# Editing an antibody against a Kriegella HPt domain-containing protein

The target, an HPt domain-containing protein from Kriegella: MKNFKTLQSLTKNNANSDAANIDLKPLYDDCMGDCDMLEELIGLYKKNILEFVGQTKINLENQDCKGLKFSIHKLKCSLLLLKTQDLFNIVEKMHVICVAEEDTGQLQNLFKCFLDSYPSIERAIDKQFLNLLNKE

The starting antibody Fv, numbered sequentially along each chain: VH: QVQLQQSGPELEKPGASVKISCKASGYTFTDYSINWVKQSHGKSLEWIGLILTMYGVTSYNQKFRGKATLTVDKSSSTAYMDLLSLTSEDSAVYFCARAALGESLLDYWGSGTPVTVSS VL: DIELTQSPAIMSASPGEKVTMTCSASSSIDVLHWYQQKSGTSPKRWIYDASILASGVPGRFSGSGSGNSYSLTISSVEAEDDATYYCQQVNKSPATFGSGTKVEIK

Predicted structure:
């Protein structure tokens, strides 16, 4: 039942996903209301996601657990910046499996979940940023 | 003990440049922004800008664009402000202050760095 | 830029008096903080989000307001309250400070 509960959690979260819960207001406040700074931070988030995807593909092919742990560590700060908790939970599970030296098949599945989840998150971020620009 | 230790007083000629440091200790440097504030004659406070220390991303008050440049060195937990092309109007006390990410309150301030530009 | 106008610029009070100072914004704002600065020292966090006292701030202090109009009240002033109080808005760039209210205790 553990696998069923885990699968149910992932599929159910499409309705309550990071995309549905994106709120740029806290980050806008960190920027002291500077939309150019906010745009730069969003760009950095997207860049760090793409770098993680590229590096993880290589690290999984090479079974490089040290490289994977480093890439996860580097990404976590960006995931917390926009509070994309579902992506954070996926990479945390990947980290735990990597540290325990467990089945790399689970790592491939988690990485696929990450890849499947991100595009809707990116669209939600862009939509909220445009909404903030229209209010300004 | 949270501390923001600023570099000492500066006496400069018009047209010179100065670099002010703000060394942080007692907390995780990258969890906070560093803001810079100018105080003229112990009175008015002017916000210069901020830097998000993890990312090196900055926001400036338009009044200080071209005058001030904000940088950080994460390895030494130190923030810097460069003031360029000094004039007597730049004579002031300059403070660094931190704000937690997710919050905007300047909760701890440095002791201030006096800058005097001779006329 | 959002202008913050503090009033009065200077006030005198005797120990035990109630004092109120105001901070008026040129347009509506969401986030307003107060700082206390004693002569020759750095500003200190005092009141945040208009009404929440920072750690260590005496209970005789209170803050209120929203939108364009904010106030700081000291219910019964004490000698240690002799300082300048600054308001700050932080939700529209550039962040701006008020000109300060200097409280002198007789």
């Amino acid at each position: 039942m553990k696998n069923f509960k885990t699968l149910q959690s992932l599929t159910k979260n499409n309705a309550n996903s990071d995309a549905a819960n994106i709120d740029l207001k806290p980050l806008y406040d960190d920027c002291m209301g500077d939309c150019d700074m906010l745009e730069e931070l969003i760009g950095l988030y997207k860049k760090n996601i793409l770098e993680f995807v590229g590096q993880t593909k290589i690290n999984l092919e090479n079974q490089d657990c040290k490289g994977l742990k480093f890439s996860i560590h580097k990404l976590k700060c960006s995931l917390l910046l926009l509070k994309t908790q579902d992506l954070f939970n996926i990479v945390e599970k990947m980290h735990v499996i990597c540290v325990a030296e467990e089945d790399t098949g689970q790592l491939q599945n988690l990485f696929k979940c990450f890849l499947d989840s991100y595009p809707s998150i990116e669209r939600a971020i862009d939509k909220q940023f445009l909404n903030l620009l229209n209010k300004e | 003990q949270v501390q923001l230790q600023q570099s000492g007083p500066e006496l400069e000629k018009p047209g010179a440049s100065v670099k002010i440091s703000c060394k942080a200790s007692g907390y995780t440097f990258t969890d906070y922004s560093i803001n810079w504030v100018k105080q003229s004659h112990g009175k008015s406070l002017e916000w210069i800008g901020l830097i998000l220390t993890m990312y090196g991303v900055t926001s400036y008050n338009q009044k200080f664009r071209g005058k001030a440049t904000l940088t950080v060195d994460k390895s030494s937990s130190t923030a810097y402000m460069d003031l360029l092309s000094l004039t007597s109007e730049d004579s002031a006390v300059y403070f660094c202050a931190r704000a937690a990410l997710g919050e905007s309150l300047l909760d701890y301030w440095g002791s201030g760095t006096p800058v005097t530009v001779s006329s | 830029d959002i202008e913050l106008t503090q009033s009065p610029a200077i006030m005198s009070a005797s120990p035990g008096e109630k004092v109120t100072m105001t901070c008026s914004a040129s347009s509506s704002i969401d986030v307003l903080h107060w700082y206390q600065q004693k002569s020759g020292t750095s500003p200190k966090r005092w009141i945040y989000d208009a009404s929440i006292l920072a750690s260590g701030v005496p209970g005789r202090f209170s803050g209120s307001g929203s939108g364009n109009s904010y106030s700081l009240t000291i219910s019964s002033v004490e000698a240690e309250d002799d300082a300048t109080y600054y308001c700050q808005q932080v939700n529209k760039s550039p962040a701006t400070f008020g000109s300060g209210t200097k409280v002198e205790i007789k």

All structures and outcomes here are computed, with none measured by experiment.

## Trial 1: heavy-chain S59D + L101S

What do an acid in CDR-H2 and a serine in CDR-H3 do?

Prediction: The variant ranks far worse, with no reliable pose. Heavy-chain S59 originally hydrogen-bonds to target D34, which an aspartate may repel. Shrinking heavy-chain L101 could also cost its packing against target D30.

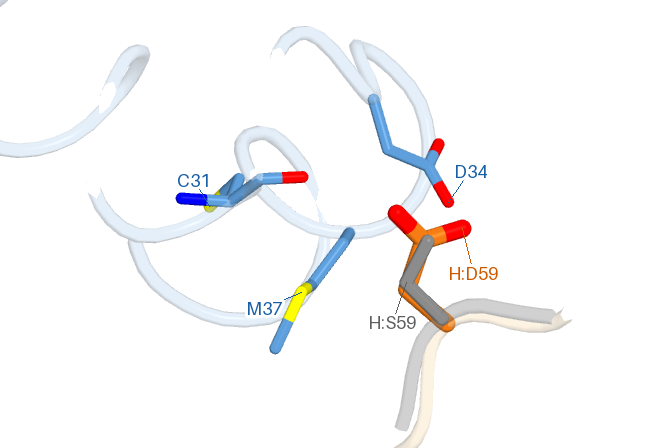
Heavy-chain S59D overlaid on the earlier pose, with the old side chain gray, the new orange, and target C31, D34 and M37 blue. Here and below, any dashes link polar atoms that lie close in one sampled model; a bond that most other predictions lack is treated as absent in the text.

## Trial 2: heavy-chain Y55R + S104F, light-chain V90R + N91Q

How do two arginines fare alongside phenylalanine and glutamine?

Prediction: They are far inferior by the score, and the pose is uncertain. Heavy-chain Y55 originally meets target L41, L44 and L81, while light-chain V90 meets target M32. These hydrophobic surfaces probably accommodate charge poorly.

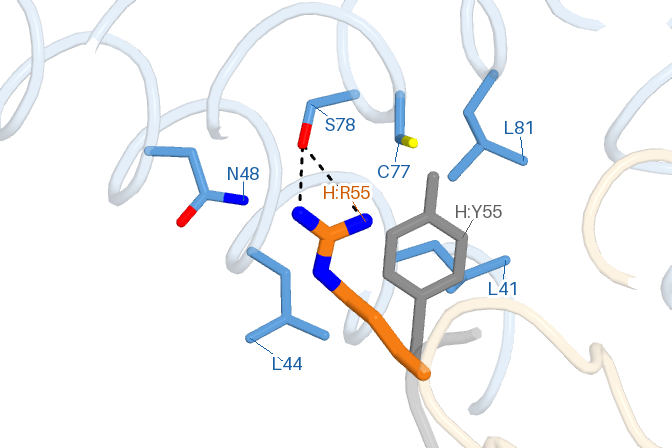
Heavy-chain Y55R with target L41, L44, C77 and L81.

## Trial 3: light-chain V90T + A95F

What happens when CDR-L3 gains a hydroxyl and a ring?

Prediction: The pair is predicted to be very damaging, leaving no dependable pose. Light-chain V90 originally packs against target M32, which light-chain A95 grazes. Either polarity or crowding could disturb that fit.

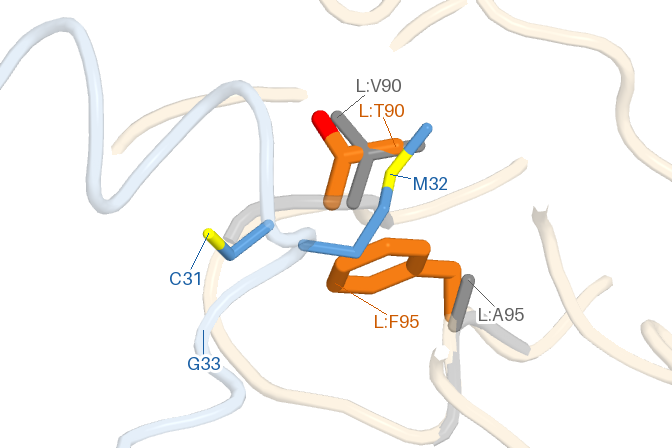
Light-chain V90T + A95F overlaid on the earlier pose, near target M32.

## Trial 4: heavy-chain T58N + L101K + G102S, light-chain N91W

How does a set of edits across CDR-H2, CDR-H3 and CDR-L3 compare?

Prediction: It ranks worse. Heavy-chain L101 and G102 originally contact target D30, while the other two positions only brush the target. Without a trustworthy new pose, the cause stays open.

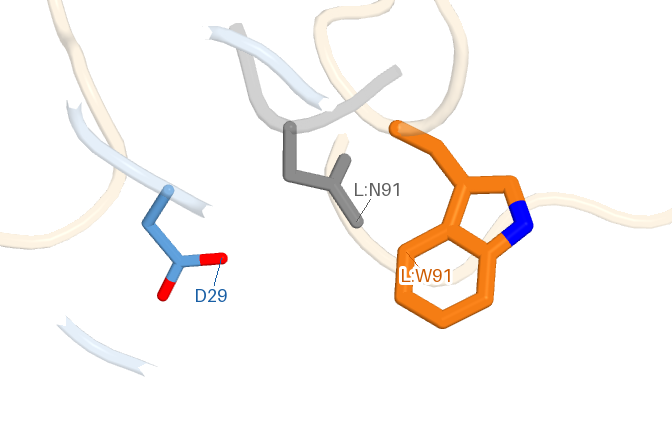
Light-chain N91W with target D29.

## Trial 5: heavy-chain L101G, light-chain S93D

What follows from glycine in CDR-H3 and aspartate in CDR-L3?

Prediction: The result is far inferior by the score, with its pose unresolved. Glycine removes a side chain that rests against target D30. Light-chain S93 originally touches target D34, so aspartate may bring like charges together.

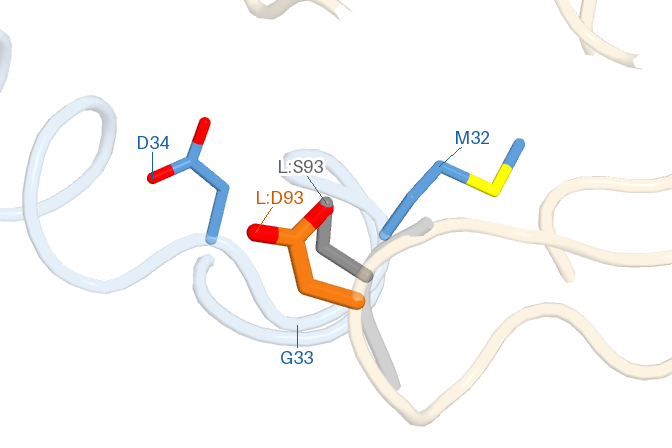
Light-chain S93D overlaid on the earlier pose, near target M32, G33 and D34.

## Trial 6: heavy-chain L50R + Y55F

What if CDR-H2 gains a charge and loses a hydroxyl?

Prediction: This ranks better and becomes the current lead. Heavy-chain R50 keeps target M37 but trades packing with C31 and M32 for a hydrogen bond to the target D30 backbone. Heavy-chain F55 loses tyrosine's hydrogen bond to target C77, yet packs against target L44, C77 and L81, a plausible home for a nonpolar ring. The pose shifts, and neither edit can take sole credit.

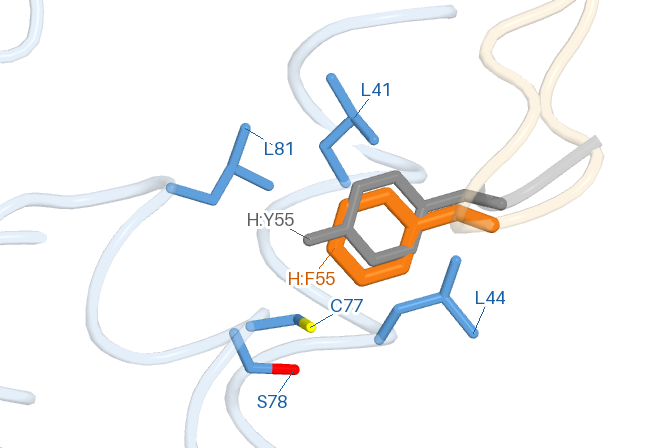
Heavy-chain Y55F with target L44, C77 and L81.

## Trial 7: heavy-chain F55V, light-chain S93Y

What comes of removing a ring from CDR-H2 and adding one to CDR-L3?

Prediction: The exchange is predicted to be damaging. Heavy-chain V55 keeps target L44 and L81 but loses C77. Light-chain Y93 retains the backbone hydrogen bond with target M32 and adds packing against D34. These mixed changes do not clearly explain the decline.

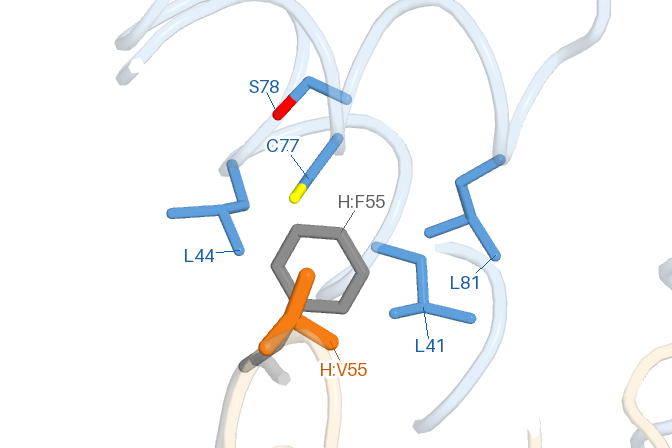
Heavy-chain F55V with target L44, C77 and L81.

## Trial 8: heavy-chain R50L + T58I + D107E, light-chain N91D

How does restoring the CDR-H2 leucine work in this company?

Prediction: The set is predicted to be tolerated, ranking about level, so the current lead stays. Heavy-chain L50 regains target C31 and M32, and the light-chain D91 backbone hydrogen-bonds to target Y28. As the pose shifts, light-chain S93 and A95 lose target M32, perhaps cancelling those gains. Heavy-chain I58 and E107 make no lasting contact.

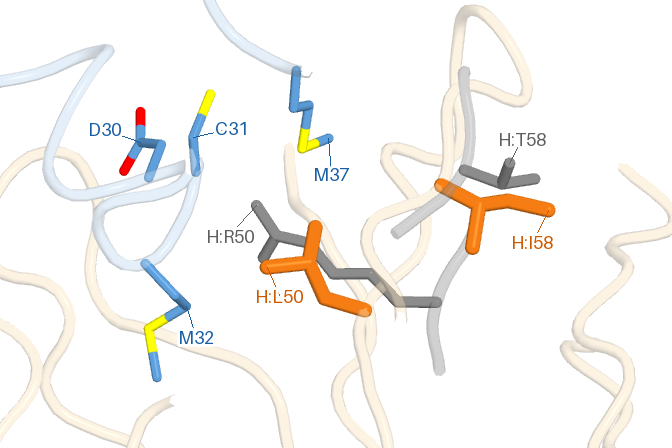
Heavy-chain R50L + T58I with target D30, C31, M32 and M37.

## Trial 9: heavy-chain F55N + G102Y

What if CDR-H2 gives up a ring while CDR-H3 acquires one?

Prediction: The pair is far superior by the score and becomes the current lead. Where glycine only grazes target D30, heavy-chain Y102 packs against target P26, L27, L81 and K83. Its backbone hydrogen-bonds to target D30, and its side chain to the target L81 backbone. Heavy-chain N55 keeps only target L44. The newly covered surface plausibly outweighs that loss, though the edits are not tested separately.

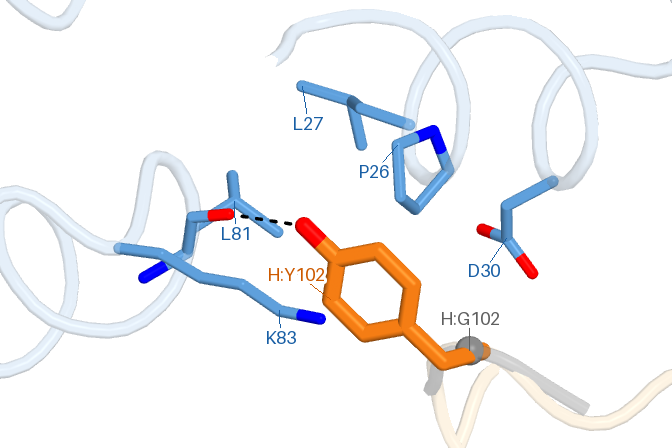
Heavy-chain G102Y with target P26, L27, D30, L81 and K83.

## Trial 10: heavy-chain M54V + N55Y + V57A + L101M

How does redistributing bulk in CDR-H2 combine with methionine in CDR-H3?

Prediction: The combination ranks far worse and yields no convincing pose. In the current lead, heavy-chain M54 covers target C77 and L81, and heavy-chain V57 covers target M37, E40 and L41. Shortening both may leave gaps against these helices.

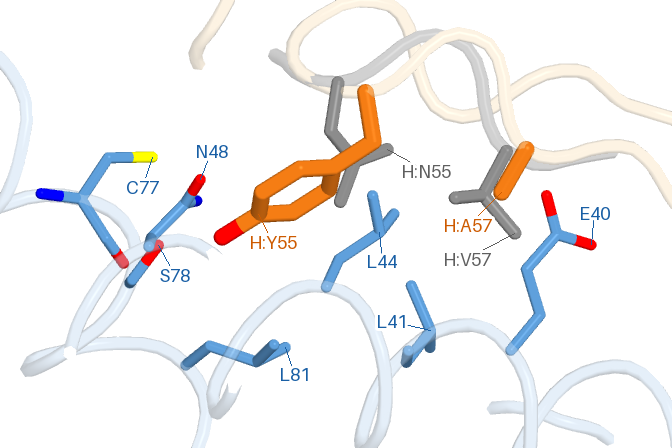
Heavy-chain N55Y + V57A with target E40, L41, L44 and C77.

## Trial 11: heavy-chain R50L + L52M + A99L + Y102F

What does a more hydrophobic face across CDR-H2 and CDR-H3 do?

Prediction: It is predicted to be advantageous, and all four edits enter the current lead. Heavy-chain L50 exchanges arginine's salt bridge with target D30 for packing against target C31, M32 and M37. Heavy-chain M52 keeps target M37 and L41 and also reaches L81. Heavy-chain L99 meets target D30, where alanine has no stable contact.

Heavy-chain F102 loses target L27 and the hydrogen bond to L81 but retains its other contacts. Broader nonpolar packing may explain the overall gain.

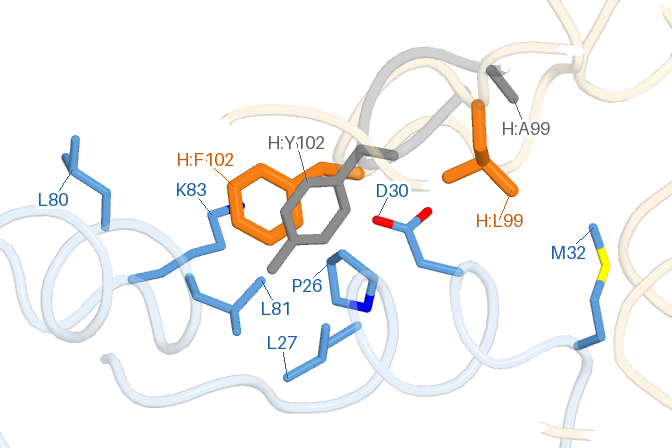
Heavy-chain Y102F + A99L with target P26, D30, L81 and K83.

## Trial 12: heavy-chain L101F, light-chain V90Y

How do added rings in CDR-H3 and CDR-L3 fare?

Prediction: By the score, they are far inferior. Heavy-chain F101 only skims target D30, and light-chain Y90 meets target D29 and M32 just as valine does. Meanwhile, heavy-chain F102 loses target L81 and light-chain N91 loses target Y28, suggesting that the bulk displaces useful neighbours.

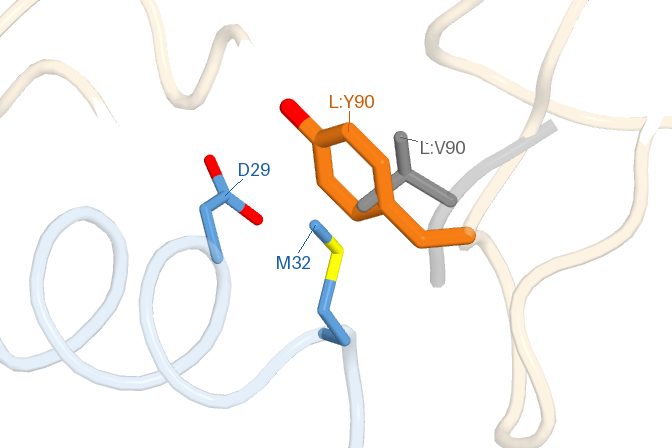
Light-chain V90Y near target D29 and M32, with the old binder overlaid on the new pose.

## Trial 13: heavy-chain N55S + L101N + F102T + S104Y

What happens with smaller polar residues and a relocated CDR-H3 ring?

Prediction: The variant ranks far worse and cannot be placed reliably. Threonine probably cannot span target P26, L81 and K83 as heavy-chain F102 does. Tyrosine may also crowd the spot where heavy-chain S104 meets target D29 and D30.

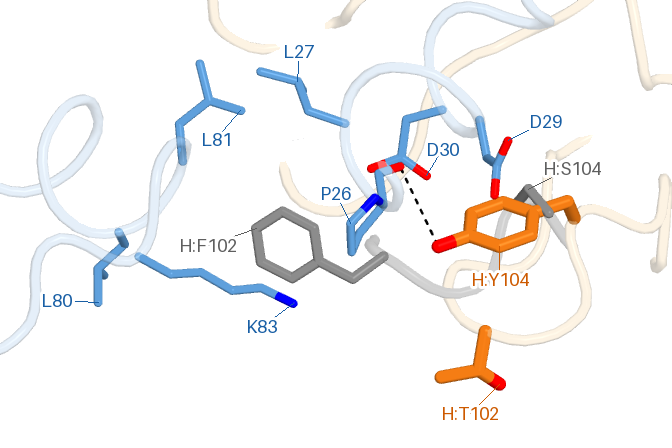
Heavy-chain S104Y + F102T with target P26, D29, D30, L81 and K83.

## Trial 14: heavy-chain L50W, light-chain N91E

What do tryptophan in CDR-H2 and glutamate in CDR-L3 bring?

Prediction: Together they are predicted to be very damaging, and no clear pose emerges. Tryptophan may overfill leucine's place against target C31, M32 and M37. Light-chain N91 hydrogen-bonds to target D29 in the current lead, and glutamate could be repelled there.

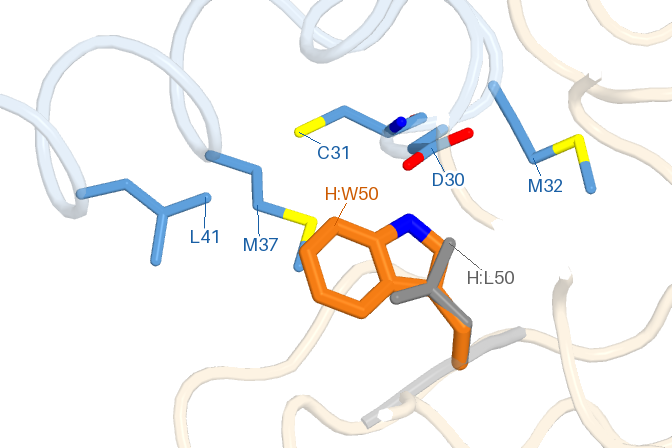
Heavy-chain L50W overlaid on the earlier pose, near target C31, M32 and M37.

## Trial 15: heavy-chain S59Y, light-chain D30Q

What if a CDR-H2 serine grows and CDR-L1 loses a charge?

Prediction: This ranks far worse, with the pose in doubt. Tyrosine may be too large to preserve serine's hydrogen bond to target D34. Neutral glutamine cannot reproduce the salt bridge between light-chain D30 and target K25.

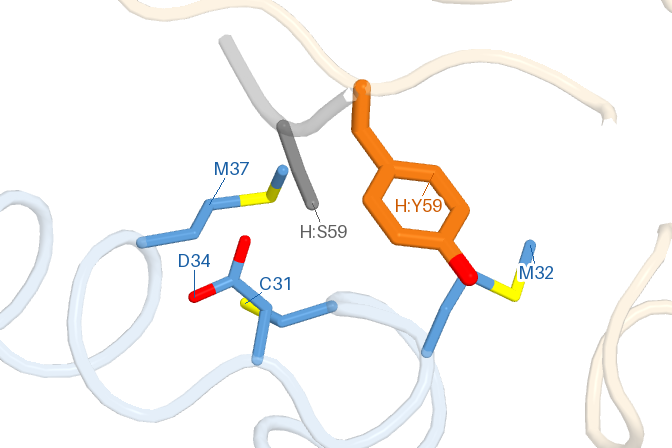
Heavy-chain S59Y with target D34 and M37.

## Trial 16: heavy-chain F102L, light-chain D30S

How do smaller side chains in CDR-H3 and CDR-L1 compare?

Prediction: They are far inferior by the score. Heavy-chain L102 keeps target P26 and K83 but misses L81. Light-chain S30 replaces the salt bridge to target K25 with a hydrogen bond, and light-chain N91 loses target Y28 and D29. Any of these losses could contribute.

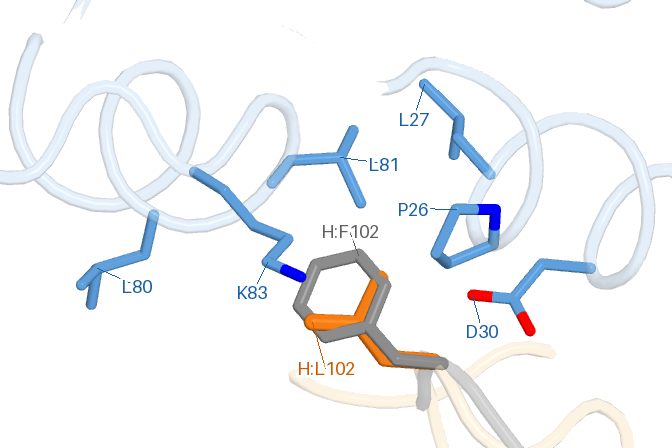
Heavy-chain F102L with target P26, D30, L81 and K83.

## Trial 17: heavy-chain L50E + V57T

What follows when two nonpolar CDR-H2 residues turn polar?

Prediction: The design ranks worse. Both positions leave the patch around target M37 as the antibody adopts a different pose. Heavy-chain E50 forms a salt bridge with target K57 but lies near the like-charged E61, while heavy-chain T57 meets target Q55 and I58. The original hydrophobic patch probably disfavors an acid.

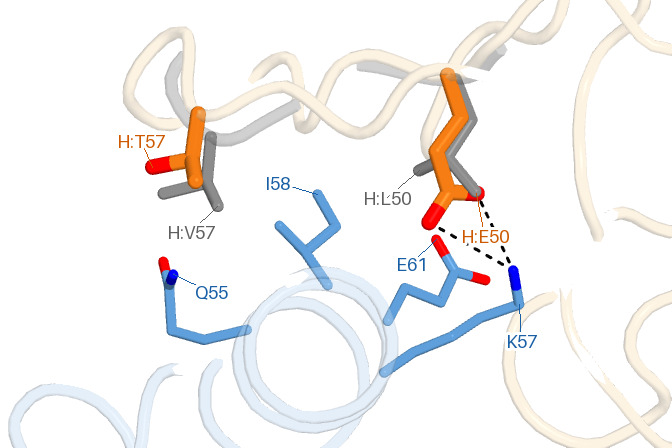
Heavy-chain L50E + V57T near target Q55, K57, I58 and E61, with the old binder overlaid on the new pose.

## The final design

The best design comes from trial 11 and ranks far better than the start, with a confidently predicted interface. Its net edits are heavy-chain L52M + Y55N + A99L + G102F.

Its sequence: VH: QVQLQQSGPELEKPGASVKISCKASGYTFTDYSINWVKQSHGKSLEWIGLIMTMNGVTSYNQKFRGKATLTVDKSSSTAYMDLLSLTSEDSAVYFCARLALFESLLDYWGSGTPVTVSS VL: DIELTQSPAIMSASPGEKVTMTCSASSSIDVLHWYQQKSGTSPKRWIYDASILASGVPGRFSGSGSGNSYSLTISSVEAEDDATYYCQQVNKSPATFGSGTKVEIK

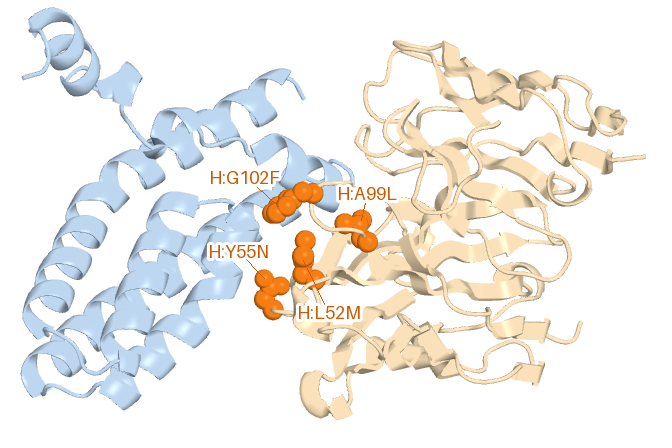
The final complex, with the target pale blue, the binder pale orange and side chains that differ from the start as orange spheres.

## What this target wants

The predictions favor nonpolar side chains at heavy-chain W47, L50, M52, M54 and V57, covering target M32, M37, L41, C77 and L81. They also favor an aromatic ring at heavy-chain 102, spanning target P26, L81 and K83, with heavy-chain L99 against target D30. Heavy-chain 50 can also accommodate arginine, and heavy-chain 55 need not be aromatic.

Around that core, the favored polar pairings are heavy-chain S59 with target D34, light-chain N91 with target D29, and acidic light-chain D30 with target K25.

Because every trial combines edits, these preferences remain inferences. The predictions argue against acids facing target D34, against shrinking heavy-chain 102, and against bulky replacements at heavy-chain 59 and 104 or light-chain 90 and 95.